The target is the Orn/DAP/Arg decarboxylase 2 N-terminal domain-containing protein from a Rickettsiales bacterium.

Target sequence: MNIYNYSTFEISNLEQINSLKKTFKNEKINVIHSFKSLIWQGPFYVKEINKKIDFTKINYIVETNNNLGLIISLIDMGIKKISISNSLDKNVEDKILSIAKKKDVEIYFTKKFKKKKLNFTYKGTQ

Starting minibinder sequence: DDEISEEEYIYAASNLSSSQRRFAERLNAALEERMNAFVERFLDSSDDLDDDTVERLKRELYRRFPGDFRQYARLVLRYFERQ

Folding the sequences together gives this model.
């Protein structure tokens, strides 16, 4: 099945992933770690979540968009699936795809996912 | 040794307040622009991305931007400890 066809949910931590697993016990889903969360949590936070994922049940995708330092760092760390912006310079994009292929990191395009937002992200801090 | 364990990193990042998160976001946004400019120039100047070239890129990123995209929570915690 094409990865873009799985139900796709935006998350920012492992607890939200575990919550979704309980809700969708009988189907494989995508969880996208939002770029908004990634940029303050850092690449090691995401690396630790990636280690804990059962990829037979969850496609864990890290949204890096156009942050080239994070893209290179996450590929080097062996994150299995990342999504990038479709607005990157073509020459840069081609080289990223080449590096990712060497490291068996799957590259997807963020805009191709039909993301659903669940109301469990951090929202009541004002 | 200035390294924290990956588990300590997860704990620290999970316990940041909203203001600490926003500070980390601003810090990382400022670093992102410099990192992107460097990575773009490096990739544009490199014809062959063999393993040695990729390793050189990683070493240059590490040298120019030490700790900042690998230990964001640690950097944020150090900042707030000094307040």

Every structure here, and every gain, loss or tie in binding, is computed rather than measured.

Problem 1. What is the verdict on the binder replacement A13→V?

Solution. Beneficial, by prediction, and it is kept. In helix 1, alanine only grazes the target's W40 and Q41. Valine rests against both and reaches target Y45, so its extra methyl groups probably fill spare room.

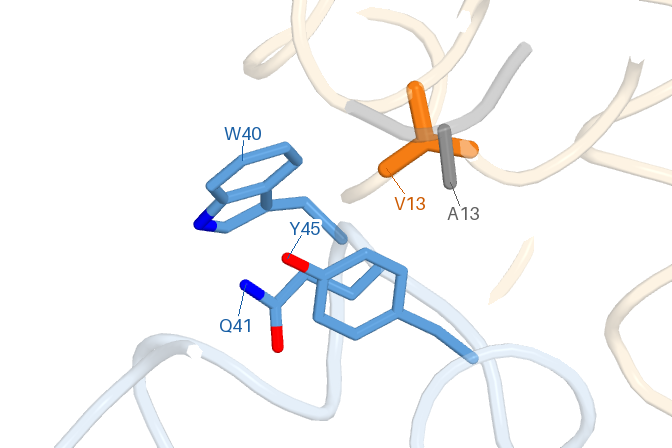
A13→V beside W40, Q41 and Y45, with the old side chain gray, the new one orange and target residues blue. Here and below, any dashes link polar atoms that lie close in one sampled model; the text counts only contacts that most of the models share.

Problem 2. How does Y9→D look for binding?

Solution. Poor; predicted binding deteriorates, so Y9 stays. This helix 1 tyrosine lies against target F44 and Y45 and hydrogen-bonds to the Q41 backbone. The variant cannot be placed reliably, but a short, charged side chain seems ill suited to that aromatic patch.

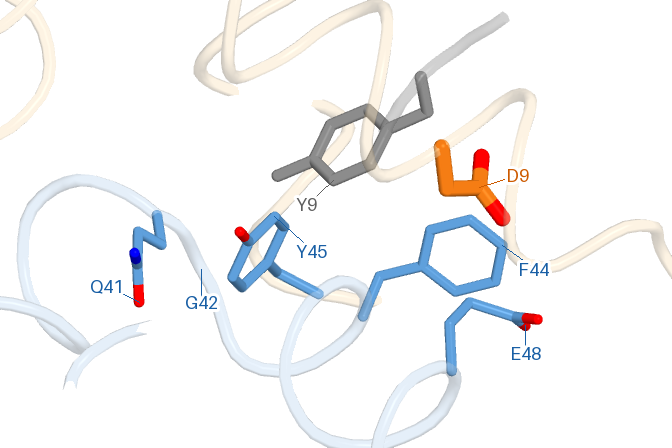
Y9→D laid onto the earlier pose, near target Q41, F44 and Y45.

Problem 3. A colleague thinks I10→L/L49→I binds more poorly than the best design so far. Does it?

Solution. No, modelled binding is comparable, and the pair is set aside. In helix 1, L10 retains target Y45 and E48 and adds K52, while loop residue I49 retains target K95, I99 and K102. Small gains may be offset by losses elsewhere, including binder Y9's hydrogen bond.

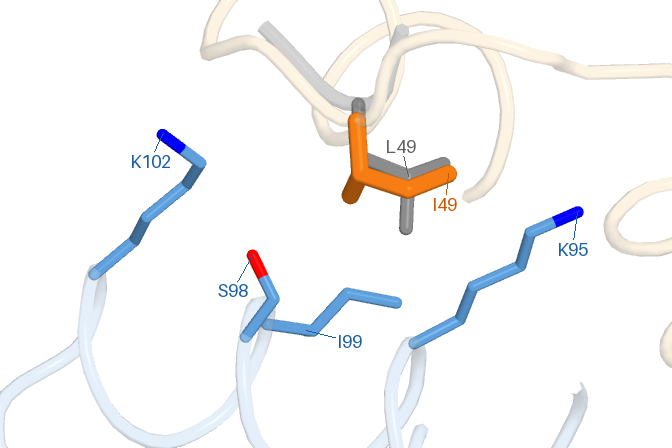
L49→I with target K95, S98, I99 and K102.

Problem 4. In which direction, if any, does R21→W/L57→F move binding?

Solution. Sharply downward in the prediction, so both are dropped. R21 in helix 2 had leaned on target W40, and L57 in helix 3 on target I72. The larger rings may not fit, but the variant has no dependable bound structure, and neither replacement is tested alone.

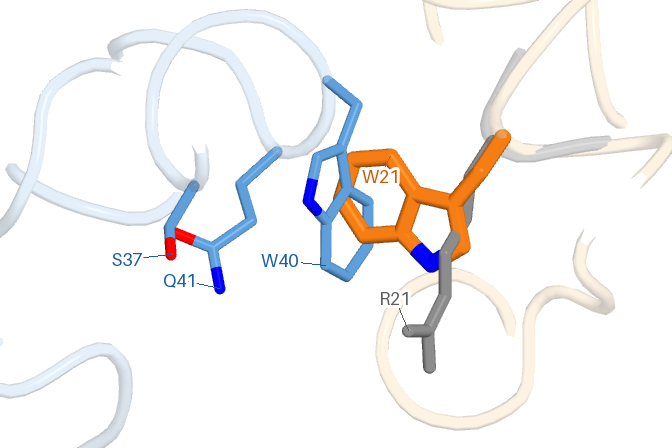
R21→W laid onto the earlier pose, near target S37, W40 and Q41.

Problem 5. Does K58→Y hold the target more firmly than the best design so far?

Solution. Yes, a firmer hold is predicted, and Y58 is carried forward. The helix 3 lysine formed a salt bridge with target D76 but sat near the positive K103. Tyrosine lies against both and against target I72, whose backbone it hydrogen-bonds. Broader packing and less repulsion plausibly outweigh the lost bridge, and binder D51 gains one to target K102.

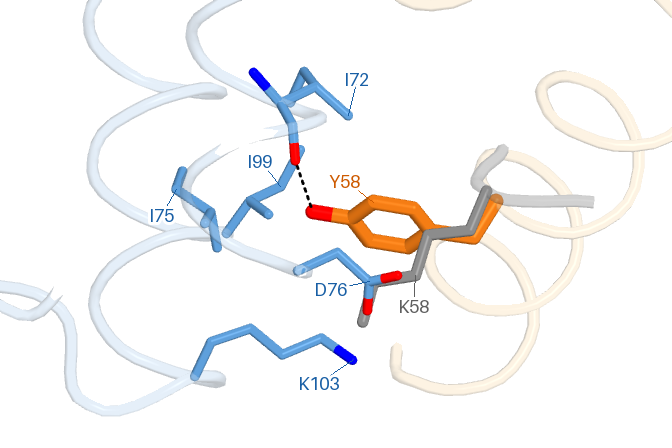
K58→Y with target I72, D76 and K103.

Problem 6. What is the verdict on V13→A?

Solution. Detrimental, as computed, so valine remains. Alanine still meets target Y45 but loses the packing against W40 and Q41, supporting the space-filling explanation from step 1.

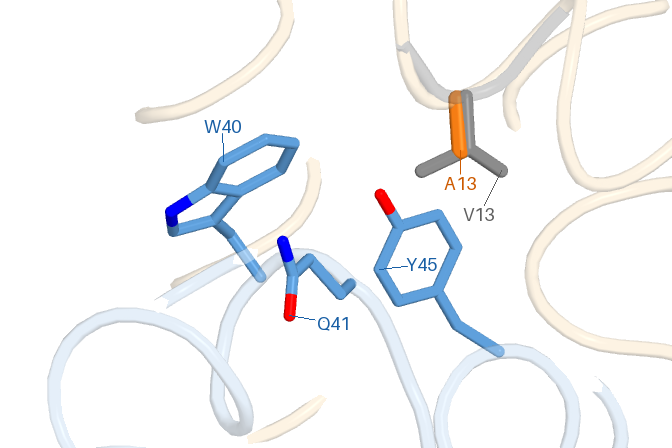
V13→A with target W40, Q41 and Y45.

Problem 7. How does E25→L/L43→T look for binding?

Solution. Very poor; predicted binding falls steeply, and the pair is discarded. In helix 2, E25 had covered target I39 and W40, while L43 met target K95 through packing and a backbone hydrogen bond. The variant's placement is too uncertain to show what fails.

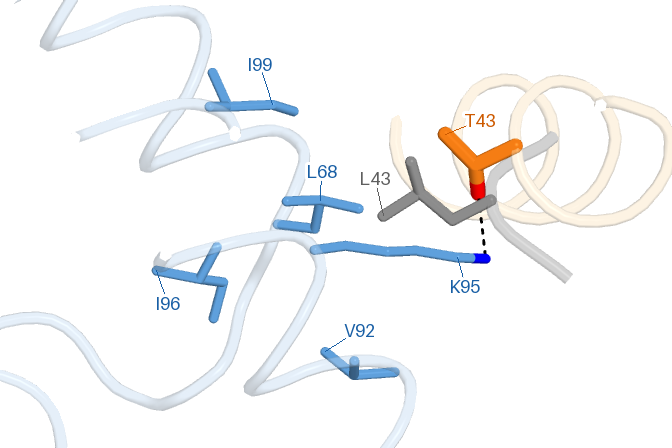
L43→T with target L68, K95 and I96.

Problem 8. Is a colleague justified in expecting E25→D/L57→V to bind more poorly than the best design so far?

Solution. Yes, computed binding is far weaker, and neither is kept. Both replacements preserve chemical character but shorten the side chain. They may fall short of target I39, W40 and I72, though no trustworthy complex emerges to confirm it.

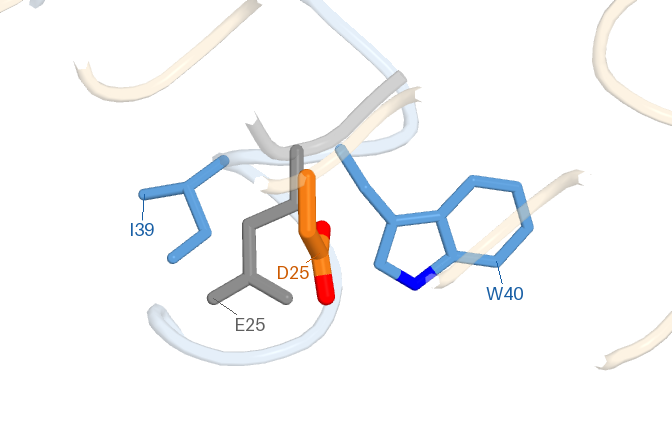
E25→D with target I39 and W40.

Problem 9. Which way, if any, does Y72→F shift binding?

Solution. No shift is predicted, and Y72 stays. The helix 4 tyrosine touches target G42, whereas phenylalanine finds no lasting partner. That contact apparently contributes little at this step.

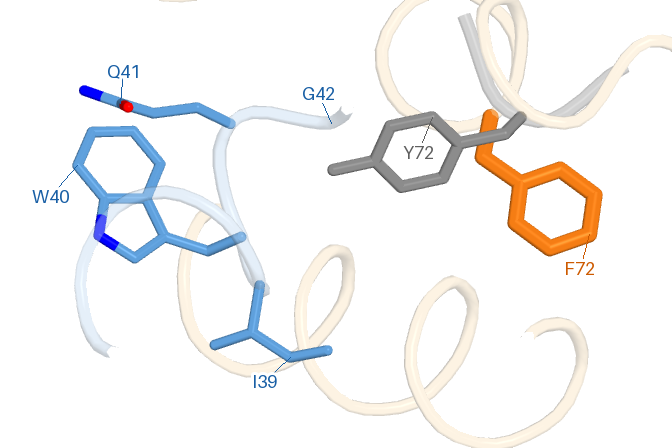
Y72→F with target W40, Q41 and G42.

Problem 10. Is the target held more firmly after N36→D?

Solution. No, about as firmly in the model, so N36 is retained. This helix 2 asparagine hydrogen-bonds to the target backbone at L68 and G69. Aspartate keeps the L68 bond and moves its packing from target N67 to L68, seemingly an even trade.

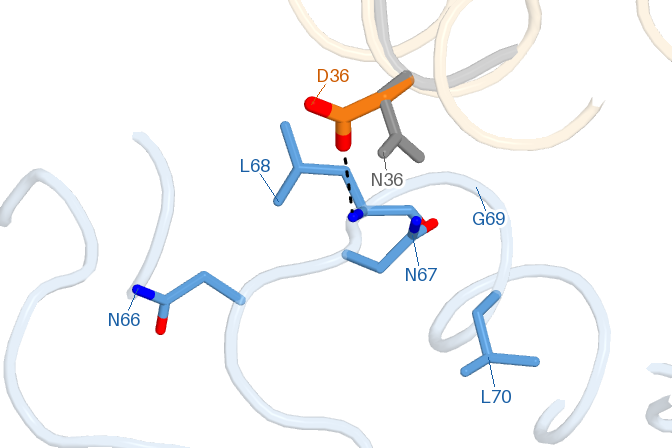
N36→D with target N67, L68 and G69.

Problem 11. What is the verdict on F69→L?

Solution. Neutral, by prediction, and it is not adopted. The helix 4 ring touches target P43, S73 and M77, while leucine reaches only S73. The extra reach appears dispensable here.

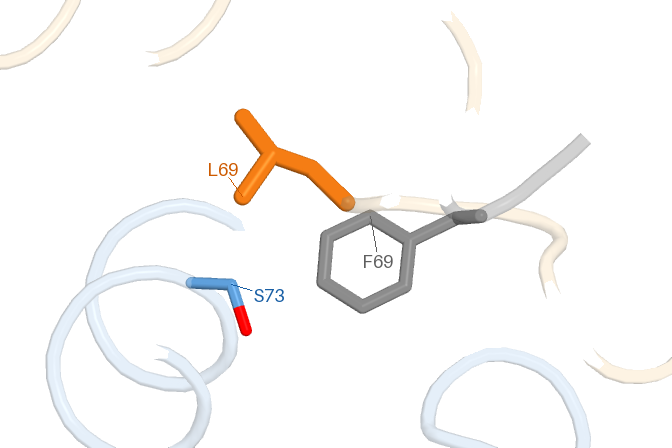
F69→L beside target S73, with the old binder laid onto the new pose.

Problem 12. How does E40→Q/L49→I look for binding?

Solution. Promising: predicted binding improves, and both are kept. In helix 2, Q40 touches target L68 as glutamate did, while I49 adds target S98 but loses the backbone hydrogen bond to K102. Removing a charge beside leucine may help. L49→I also appeared in the neutral step 3, but neither step isolates it.

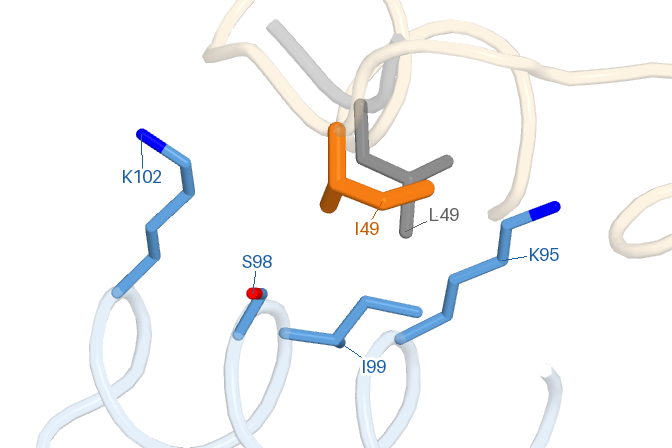
L49→I with target K95, S98, I99 and K102.

Problem 13. A colleague suspects Y58→L binds more poorly than the best design so far. Is that so?

Solution. Yes, modelled binding weakens, and Y58 stays. Leucine still meets target D76 but gives up I72, including the backbone hydrogen bond, and K103. Removing lysine's charge was therefore probably not the whole benefit in step 5.

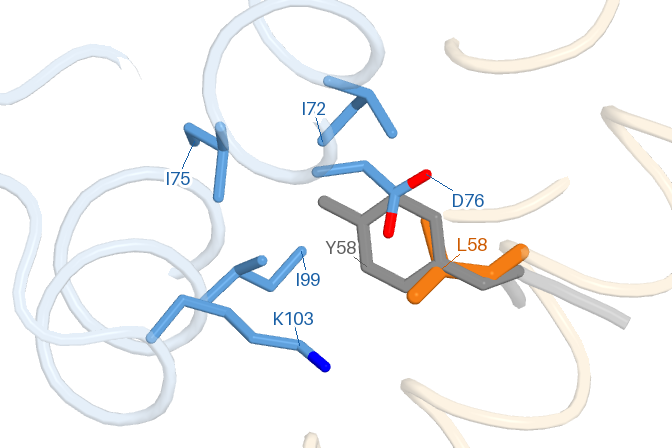
Y58→L with target I72, D76 and K103.

Problem 14. In which direction, if any, does A29→R/E32→T/L61→F move binding?

Solution. Upward, as computed, and all three are carried forward. In helix 2, R29 reaches target I39 where alanine had no steady partner, and T32 keeps the hydrogen bond to target N67 while adding packing there. In helix 3, F61 settles against target I72, which leucine only brushed. Any of these could contribute.

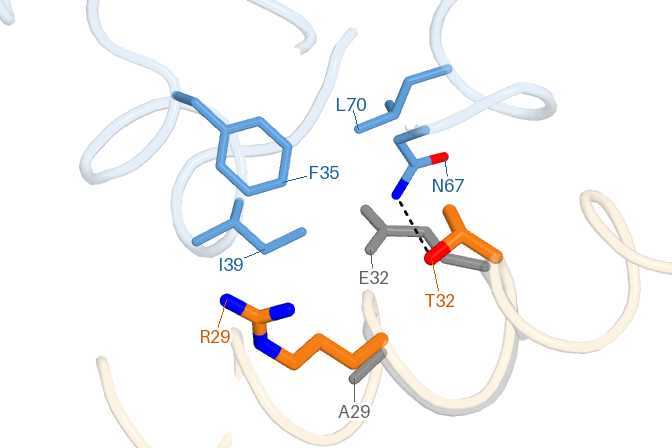
E32→T and A29→R with target F35, I39, N67 and L70.

Problem 15. Does N28→E/F61→Q/D68→L hold the target more firmly than the best design so far?

Solution. No, a much looser hold is predicted, and the set is rejected. In helix 2, E28 loses asparagine's hydrogen bond to the target's I39 backbone, perhaps because a carboxylate cannot donate one. Q61 gains a bond to target S73 but puts a polar group against the hydrophobic I72. Position 68 in helix 4 has no stable target contact either way. The blame cannot be apportioned.

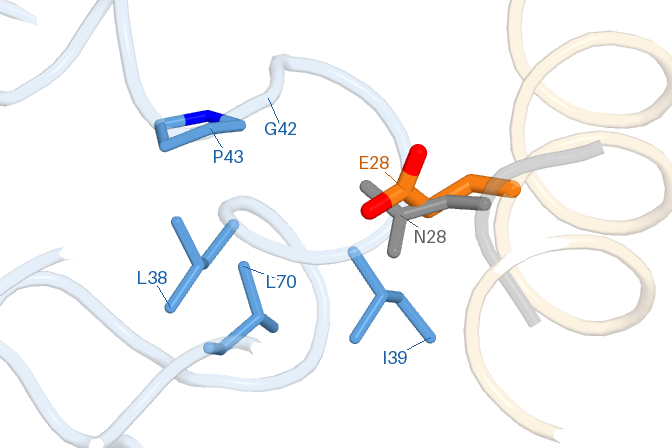
N28→E with target L38, I39 and G42.

Problem 16. What is the verdict on M35→A?

Solution. Detrimental in the prediction, so M35 remains. Methionine extends from helix 2 onto target G69, which alanine scarcely reaches. Glycine has no side chain, so the binder probably must supply the bulk. Binder Y72 also loses a hydrogen bond to the target's W40 backbone.

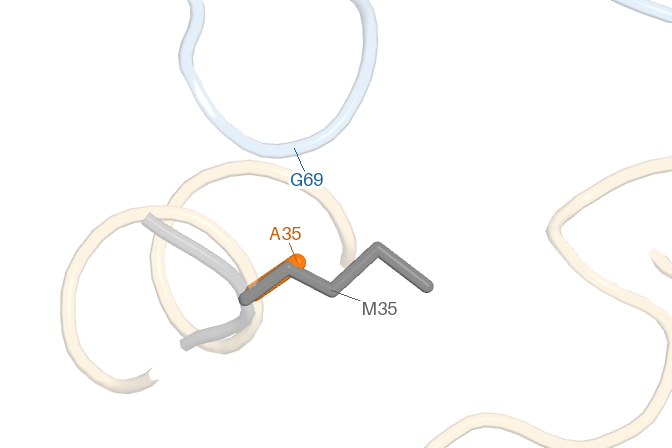
M35→A with target G69.

Problem 17. How does E25→V/Y58→W look for binding?

Solution. Very poor; computed binding deteriorates greatly, and both are dropped. V25 still touches target I39 and W40. W58 adds target I75 but loses the backbone hydrogen bond to I72, and binder F61 loses its I72 contact too. Tryptophan may crowd this site, although every variant replacing E25 has also fared badly.

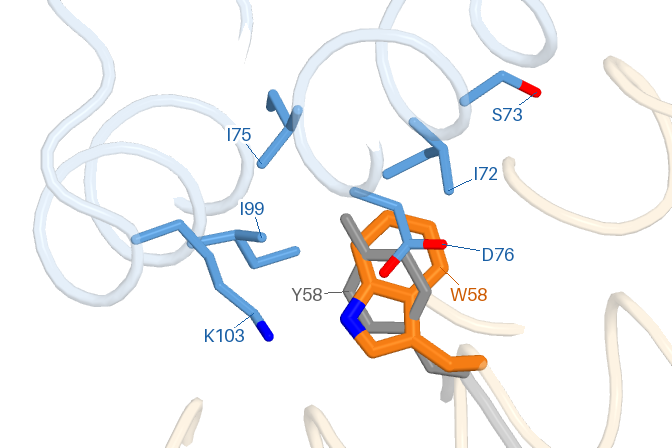
Y58→W with target I72, I75, D76 and K103.

Problem 18. A colleague expects D44→A/D68→A to bind more poorly than the best design so far. Do you agree?

Solution. No, it is predicted to bind more strongly, and both are kept. Position 44 in helix 2 only skims target K95 before and after, and position 68 still has no steady partner. Binder V54 regains target I99, but the contacts do not clearly explain the gain.

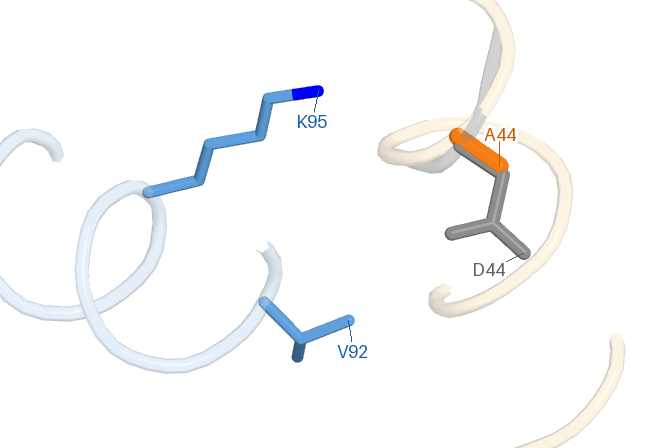
D44→A with target V92 and K95.

The best design overall comes from step 18 and is predicted to bind far better than the start, with a confidently modelled interface. It carries A13→V/A29→R/E32→T/E40→Q/D44→A/L49→I/K58→Y/L61→F/D68→A.

Final sequence: DDEISEEEYIYAVSNLSSSQRRFAERLNRALTERMNAFVQRFLASSDDIDDDTVERLYREFYRRFPGAFRQYARLVLRYFERQ

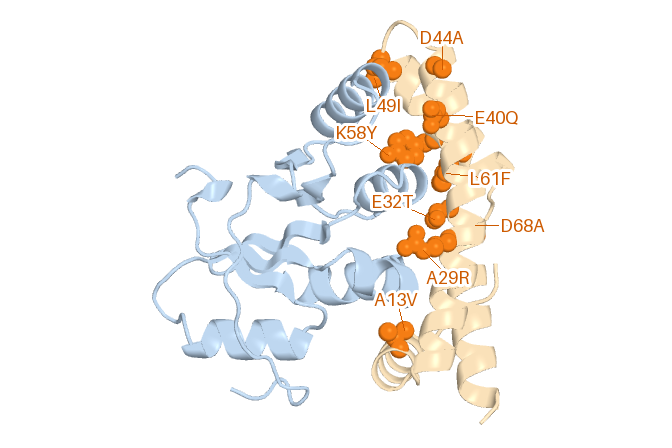
The final complex, with the target pale blue, the binder pale orange and side chains that differ from the start as orange spheres.

The predictions favor a binder that covers the target's aromatic patch at W40, F44 and Y45, using tyrosine at binder position 9 and valine rather than alanine at 13. Against target I72, D76 and K103, they favor tyrosine at 58, which combines ring packing with a backbone hydrogen bond. Around target N67 to G69, they favor methionine's reach at 35 and accept either asparagine or aspartate as a hydrogen-bonding residue at 36. Binder R29, T32, Q40, A44, I49, F61 and A68 are supported only in groups.

The predictions disfavor aspartate at binder position 9, alanine at 13 or 35, and lysine or leucine at 58. Combinations that replace binder R21, E25, N28, L43 or L57 all fare much worse, so those residues are safest left alone, although none is tested by itself.